# Side-chain replacements in a minibinder against a class I SAM-dependent methyltransferase

The target is a class I SAM-dependent methyltransferase from Bacillota.

Target sequence: MANKSIHDTNKNYWDNTADEWFGVTALPTYGVQFITEDELNLFGDVSGKKLLDIGCGSGHSLKYHGDHKAAELWGLDMSTKQIENADKYLKECGYSAKLINAPMEVDAGIPLDYFDYVYSIYAVGWATDLQCTFDRIASYLKKDGVFIFSWKHPLHHCVIVEDDKLIFDKSYFDESWFTYLNDGFAITLCNRKIPTYINALAKAGFVVEYMAEETDKETMLATSDLSERSKKAKMLPLSFVIKARKL

Starting binder sequence: MELLRVTVKRRNGKLRRVIFYFDIDGEEKTVIAYFNKDGEFKQYIAYNFPMDEIKEAMPVVKEVLEELQ

The two are predicted to dock like this:
């Protein structure tokens, strides 16, 4: 019941803001002012592979893998508008993808033990039930398949810039649900600690092979006229990425 | 629903952060209003609030913010 209310709120947000998010956070990028896939090479050679994008948005990460010769492109997103945008975009780029309009927490008819890679770029953190979501992702993967995801770093949520100082105004230990409110639309999430993700992966049968928290070099080298976000990014990670393998 | 207290952070006379503490059926819940360095409104964050409670609380929040200017 509570999960359905959060799903309805967030679906309404994405359906009404999808055009503003077109292509915003997608491969080769993993997050905000963050080291890219071009540098990390977490996917390696995806040619001939079967890939599933969880929270695929407008399909830009699917297109990225299509350009790298993936054999099958699958995408899941709870937003009807995002799926419509992704279908149009991928077709215009010459790619055929299997797109599913459903929440990540439910049985949506996705094949079991089928994918070489499952990935989620700035999306899986919206999950209303993280353990259920990771268990489902594990079930979609072949043995030795790989799960790669990125999300907002929990420290980024906890720290603000005030008077050119970095101040903790929220506890890192507080994983309670919260809602951003702007005129017209609301979106609800929680701020999970890094161990919360790691422990859920382990329980779902994954071994973590790599994690990065690296701010990009351009931001680290900048020395003048810094935005508030850049001031934070030079001192703490704004995003993270994890690569995990199904045993 | 009862507004219990409001905490205000200012810098150079301009609002930076305002925290509204509500009592809702014996639970304390918060709304935080954030402002940028120029005193311009950025966003609200509501902790542990279902949407129907948010809709009831927000008129009170906005009225108090107008008075704080």
């Amino acid at each position: 019941m509570a999960n359905k209310s959060i799903h309805d709120t967030n679906k309404n947000y994405w359906d009404n803001t999808a055009d503003e998010w077109f292509g915003v956070t997608a491969l080769p990028t993993y997050g905000v002012q963050f080291i890219t896939e071009d540098e990390l090479n977490l996917f390696g050679d995806v040619s001939g592979k079967k890939l599933l994008d969880i929270g695929c948005g407008s399909g830009h990460s699917l297109k990225y893998h299509g350009d790298h010769k993936a054999a099958e492109l699958w995408g899941l997103d709870m937003s009807t508008k995002q799926i419509e945008n992704a279908d149009k975009y991928l077709k215009e780029c010459g790619y055929s993808a299997k797109l599913i309009n459903a929440p990540m927490e439910v049985d949506a008819g996705i094949p079991l033990d089928y994918f070489d890679y499952v990935y989620s770029i700035y999306a899986v953190g919206w999950a209303t039930d993280l353990q259920c979501t990771f268990d489902r992702i594990a079930s979609y993967l072949k043995k030795d398949g790989v799960f790669i995801f990125s999300w907002k770093h929990p420290l980024h949520h906890c720290v603000i810039v005030e008077d050119d100082k970095l101040i903790f105004d929220k506890s890192y230990f507080d994983e309670s649900w919260f809602t951003y409110l702007n005129d017209g639309f609301a979106i609800t999430l929680c701020n999970r600690k890094i161990p919360t993700y790691i422990n859920a992966l382990a329980k779902a049968g994954f071994v973590v092979e790599y994690m990065a928290e690296e701010t990009d070099k351009e931001t680290m080298l900048a020395t003048s006229d810094l935005s508030e976000r850049s001031k934070k990014a030079k001192m703490l990670p704004l995003s993270f990425v994890i690569k995990a393998r199904k045993l | 629903m009862e507004l219990l207290r409001v905490t205000v952070k200012r810098r150079n006379g301009k609002l930076r952060r305002v925290i509204f503490y509500f009592d809702i059926d014996g639970e304390e819940k918060t709304v935080i209003a954030y402002f940028n360095k120029d005193g311009e409104f950025k966003q609200y964050i509501a902790y542990n609030f279902p949407m129907d409670e948010i809709k009831e609380a927000m008129p009170v929040v906005k009225e108090v913010l107008e008075e704080l200017q």

All structures and binding effects are computed rather than measured, and may be mistaken.

## 1. Position 43

Replacing Q with W at position 43, in binder strand 4, is predicted to be tolerated, with no clear gain. Both side chains rest against target Y180, and the larger indole finds no additional partner. The starting design is retained.

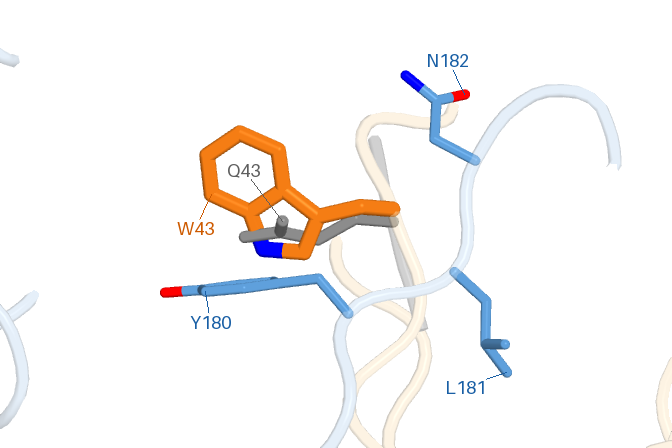
Q (gray) to W (orange) at position 43, with target Y180, L181 and N182 in blue. These views use one predicted model apiece and draw its polar contacts as dashes; a bond that most other predictions lack is treated as absent in the text.

## 2. Position 45

The calculation disfavors I to N at position 45, also in strand 4. Isoleucine spans target F178 and Y180, whereas asparagine touches only F178. A polar amide probably makes a poor cover for these aromatic rings, and isoleucine stays.

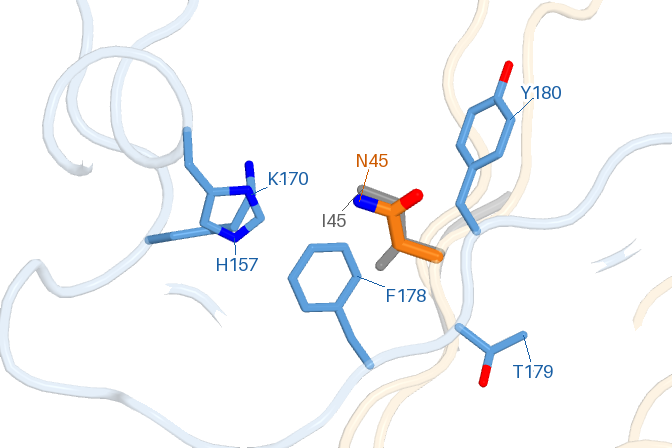
I to N at position 45, with target F178, T179 and Y180.

## 3. Position 17

In strand 2, R to L at position 17 is predicted to be damaging. Arginine lies against target I160 and forms a salt bridge with E162. Leucine, shorter and uncharged, holds neither contact and is discarded.

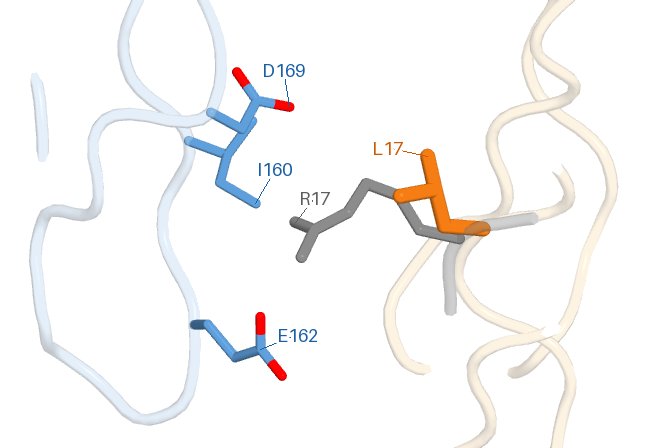
R to L at position 17, with target I160, E162 and D169.

## 4. Positions 45, 46 and 58

This candidate combines I to V at position 45, A to N at position 46 and, in the helix, M to F at position 58. It is strongly disfavored and is dropped. The original residues meet target F178 through L181, but the candidate cannot be placed reliably on the target. Disruption of this patch is plausible, although no single replacement can be blamed.

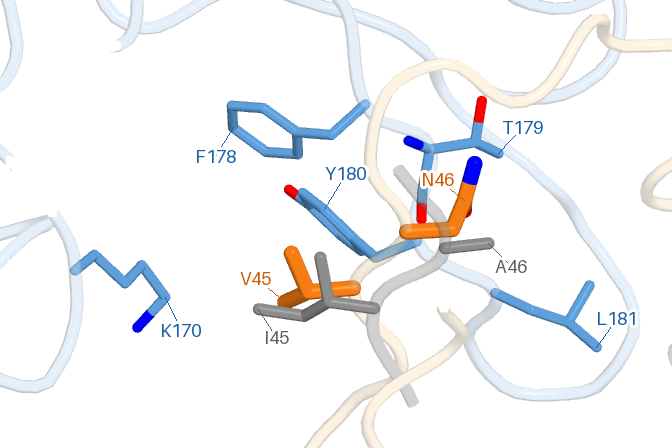
I to V at position 45 and A to N at position 46, with target F178 through L181.

## 5. Position 11

R to K at position 11, in strand 1, is predicted to be neutral. Lysine reproduces arginine's packing and salt bridge with target D163, suggesting that the two cations are interchangeable here. The starting sequence remains the best design so far.

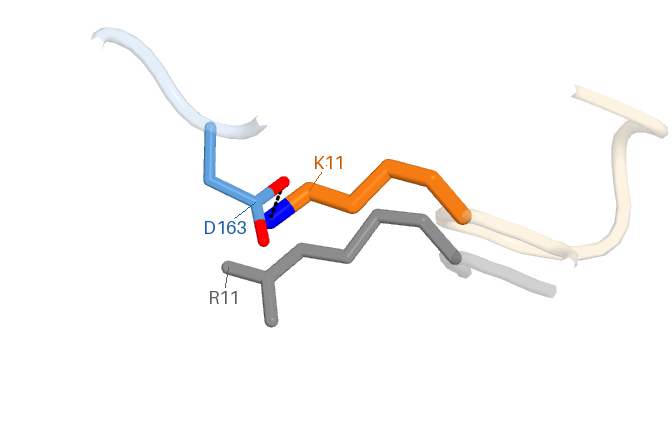
R to K at position 11, with target D163.

## 6. Positions 44, 48 and 54

Together, Y to W at position 44, N to E at position 48 and I to L at position 54 are disfavored by the calculation. Positions 44 and 48 keep their backbone hydrogen bonds to target L181 and W177, and the glutamate adds contacts with target S176 and W177. However, helix position 54 loses target T179, and binder R17 shifts from target I160 and E162 to D169. These losses may outweigh the additions, and the candidate is set aside.

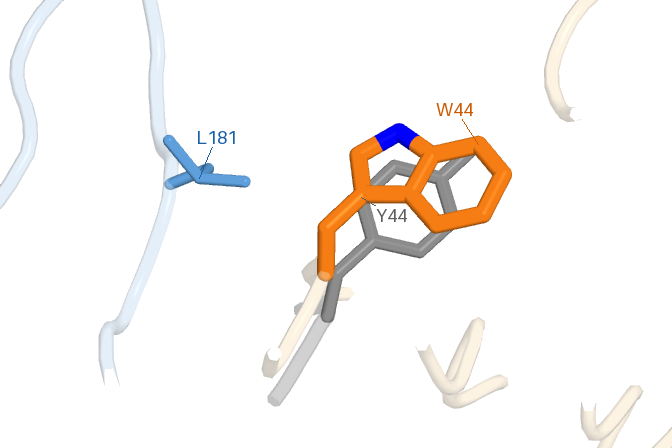
Y to W at position 44, with target L181.

## 7. Positions 7 and 43

The pairing of T to E at position 7 with Q to Y at position 43 is predicted to be advantageous, and both are carried forward. Position 7, in strand 1, has no stable target contact before or after. Tyrosine, like glutamine, lies against target Y180. Ring-to-ring packing might help, but tryptophan brings no gain there, and the glutamate's contribution cannot be separated.

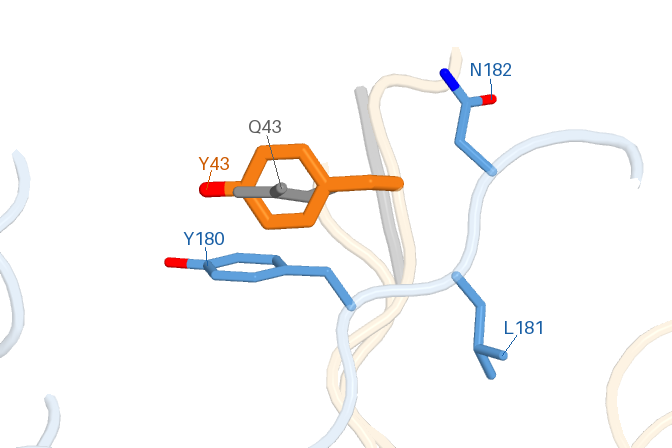
Q to Y at position 43, with target Y180, L181 and N182.

## 8. Position 11

The calculation favors R to S at position 11, which joins the best design so far. A hydrogen bond replaces the salt bridge to target D163, and binder R16 gains a hydrogen bond to the backbone of target V161. A short polar side chain may let this region settle more closely than arginine or lysine does.

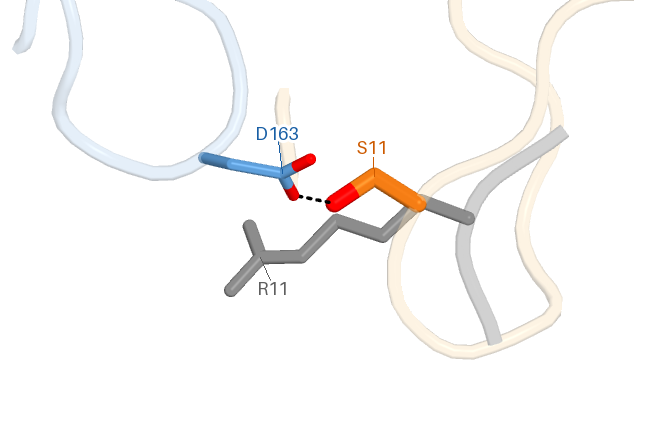
R to S at position 11, with target D163.

## 9. Position 34

Y to L at position 34, in strand 3, is predicted to be severely damaging. Tyrosine hydrogen-bonds to target D169 and K170, which leucine's hydrocarbon side chain cannot do. Binder R16 and R17 also lose target V161 and I160, respectively, and a new salt bridge from binder K9 to target D163 evidently fails to compensate. Tyrosine is kept.

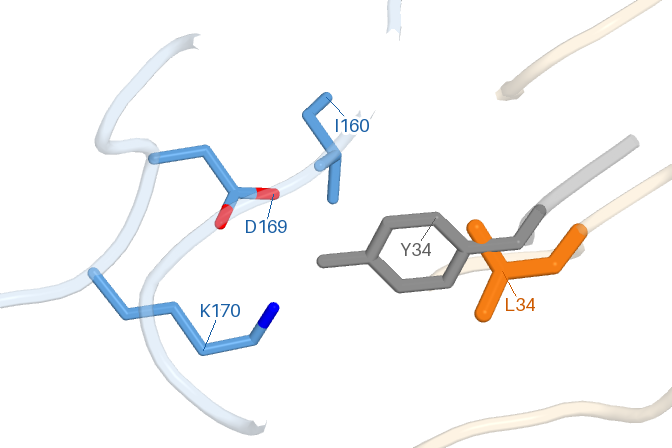
Y to L at position 34, with target I160, D169 and K170.

## 10. Position 16

The calculation is indifferent to R to H at position 16, in strand 2. Histidine keeps the bond to the target V161 backbone and trades a salt bridge with target E228 for contacts with I160 and E162. The exchange appears roughly even, and arginine stays.

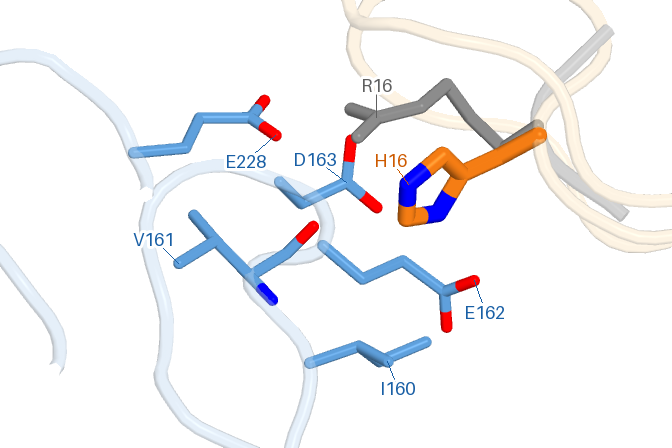
R to H at position 16, with target I160, V161, E162 and E228.

## 11. Positions 7, 11 and 43

A candidate with E to Q at position 7, S to R at position 11 and Y to Q at position 43 is strongly disfavored and is not kept. The salt bridge to target D163 returns and contact with target Y180 persists, so the contacts alone do not explain the drop. The result does agree with candidates 7 and 8, whose replacements are all removed here.

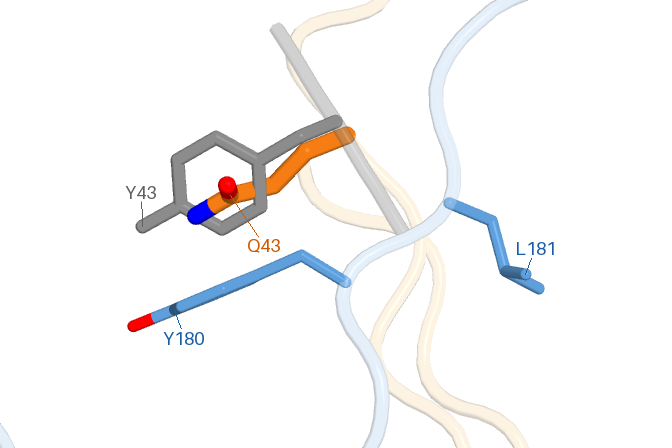
Y to Q at position 43, with target Y180 and L181.

## 12. Position 49

F to M at position 49, in the loop after strand 4, is predicted to be advantageous and is adopted. Either residue only grazes target T179, so the contacts leave the gain unexplained.

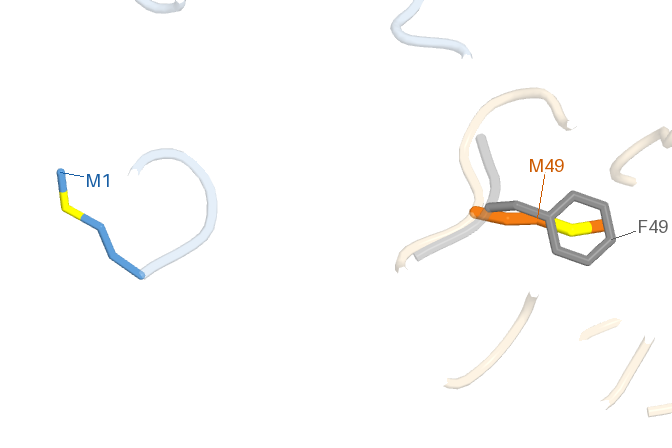
F to M at position 49, with target M1.

## 13. Positions 11, 46 and 47

The calculation strongly disfavors the combination of S to L at position 11, A to R at position 46 and Y to E at position 47. The previous residues engage target D163, the T179 backbone and F178, respectively, whereas the candidate has no dependable modelled complex. Placing charges along a largely nonpolar strand contact may be costly, as may losing the serine hydroxyl. None is retained.

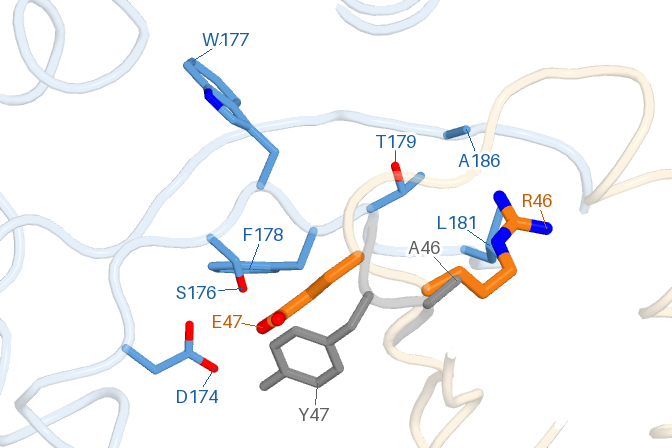
A to R at position 46 and Y to E at position 47, overlaid on the earlier design's pose, with target W177, F178 and T179.

## 14. Positions 5, 55 and 65

R to K at position 5, K to N at position 55 and L to V at position 65 are jointly favored and enter the best design so far. None of these strand 1 and helix positions contacts the target consistently, before or after. Elsewhere, binder R17 gains a salt bridge with target D169, and binder Y47 reaches target K170, so the benefit may be indirect.

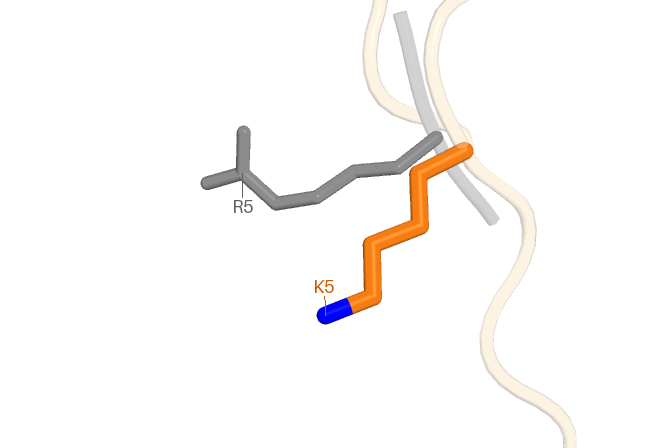
R to K at position 5, with no target residue near enough to show.

## 15. Positions 17, 34 and 37

Combining R to K at position 17, Y to R at position 34 and K to S at position 37 is predicted to be damaging. Both new cations pair with target D169, but these positions give up target I160, E162 and K170. Loop position 37 now only brushes target E228, and binder R16 loses target V161 and E228. Charge pairing at D169 seems a poor substitute for the wider network, and the candidate is dropped.

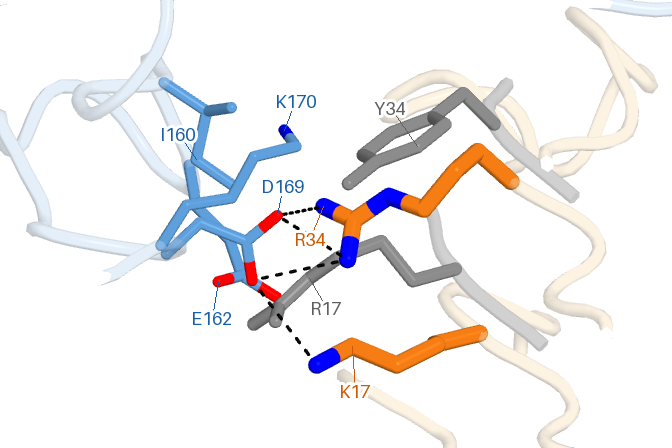
Y to R at position 34 and R to K at position 17, with target I160, E162, D169 and K170.

## 16. Positions 43, 46 and 47

Within strand 4, Y to Q at position 43, A to G at position 46 and Y to W at position 47 are together strongly disfavored and are discarded. All keep their partners (target Y180, T179, and K170 with F178), although binder R17 loses its salt bridge to target D169. Glycine may loosen the strand, or the other side chains may fit less well, but the contacts do not settle this.

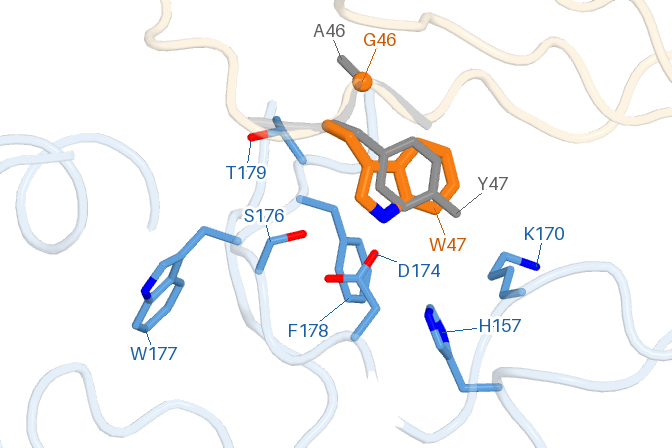
Y to W at position 47 and A to G at position 46, with target K170, F178 and T179.

## 17. Position 12

N to R at position 12, in a loop, is predicted to be tolerated without benefit. A marginal contact with target D163 becomes a salt bridge, while binder R17 loses its bridge to target D169. The changes may cancel, and asparagine is kept.

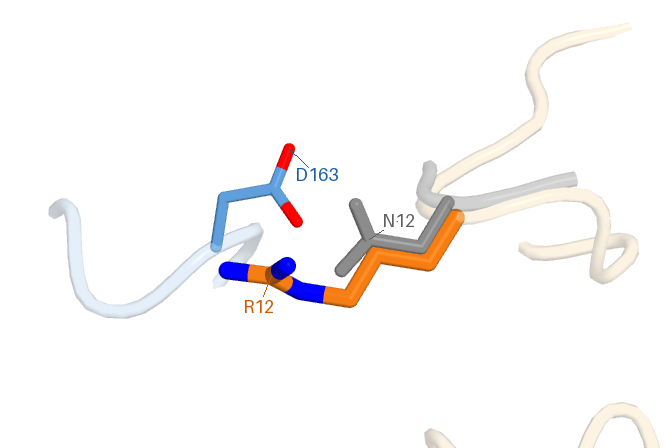
N to R at position 12, with target D163.

## Final design and target preferences

Candidate 14 is the best overall and is strongly favored over the starting design by the calculation. It carries binder K5, E7, S11, Y43, M49, N55 and V65 as new residues.

Final sequence: MELLKVEVKRSNGKLRRVIFYFDIDGEEKTVIAYFNKDGEFKYYIAYNMPMDEINEAMPVVKEVVEELQ

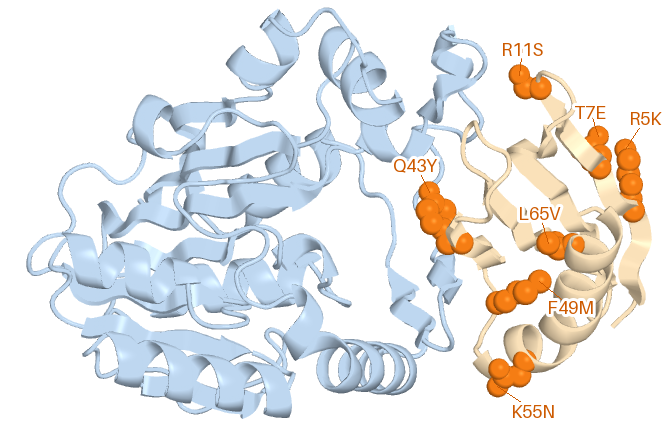
The final complex, with the target pale blue, the binder pale orange and side chains that differ from the start as orange spheres.

The predictions favor a binder whose strand 4 pairs with the target backbone, joining binder positions 44, 46 and 48 to target L181, T179 and W177. Aromatic and aliphatic side chains surround this pairing. Binder Y43, I45 and Y47 cover target F178 and Y180, while binder M51, I54 and M58 cover target A186, T179 and L181.

Beside this lies a polar region where reach and hydrogen bonding appear to matter more than added positive charge. The calculation favors binder R17 across target I160, E162 and D169, binder Y34 bonding to target D169 and K170, and a small polar serine at position 11 facing target D163. Position 16 accepts arginine or histidine, both of which bond to the target V161 backbone.

The predictions argue against asparagine at position 45 and leucine at position 17 or 34. Every candidate replacing binder A46 is strongly disfavored, although each carries other replacements too. Positions with little or no target contact can also improve predicted binding.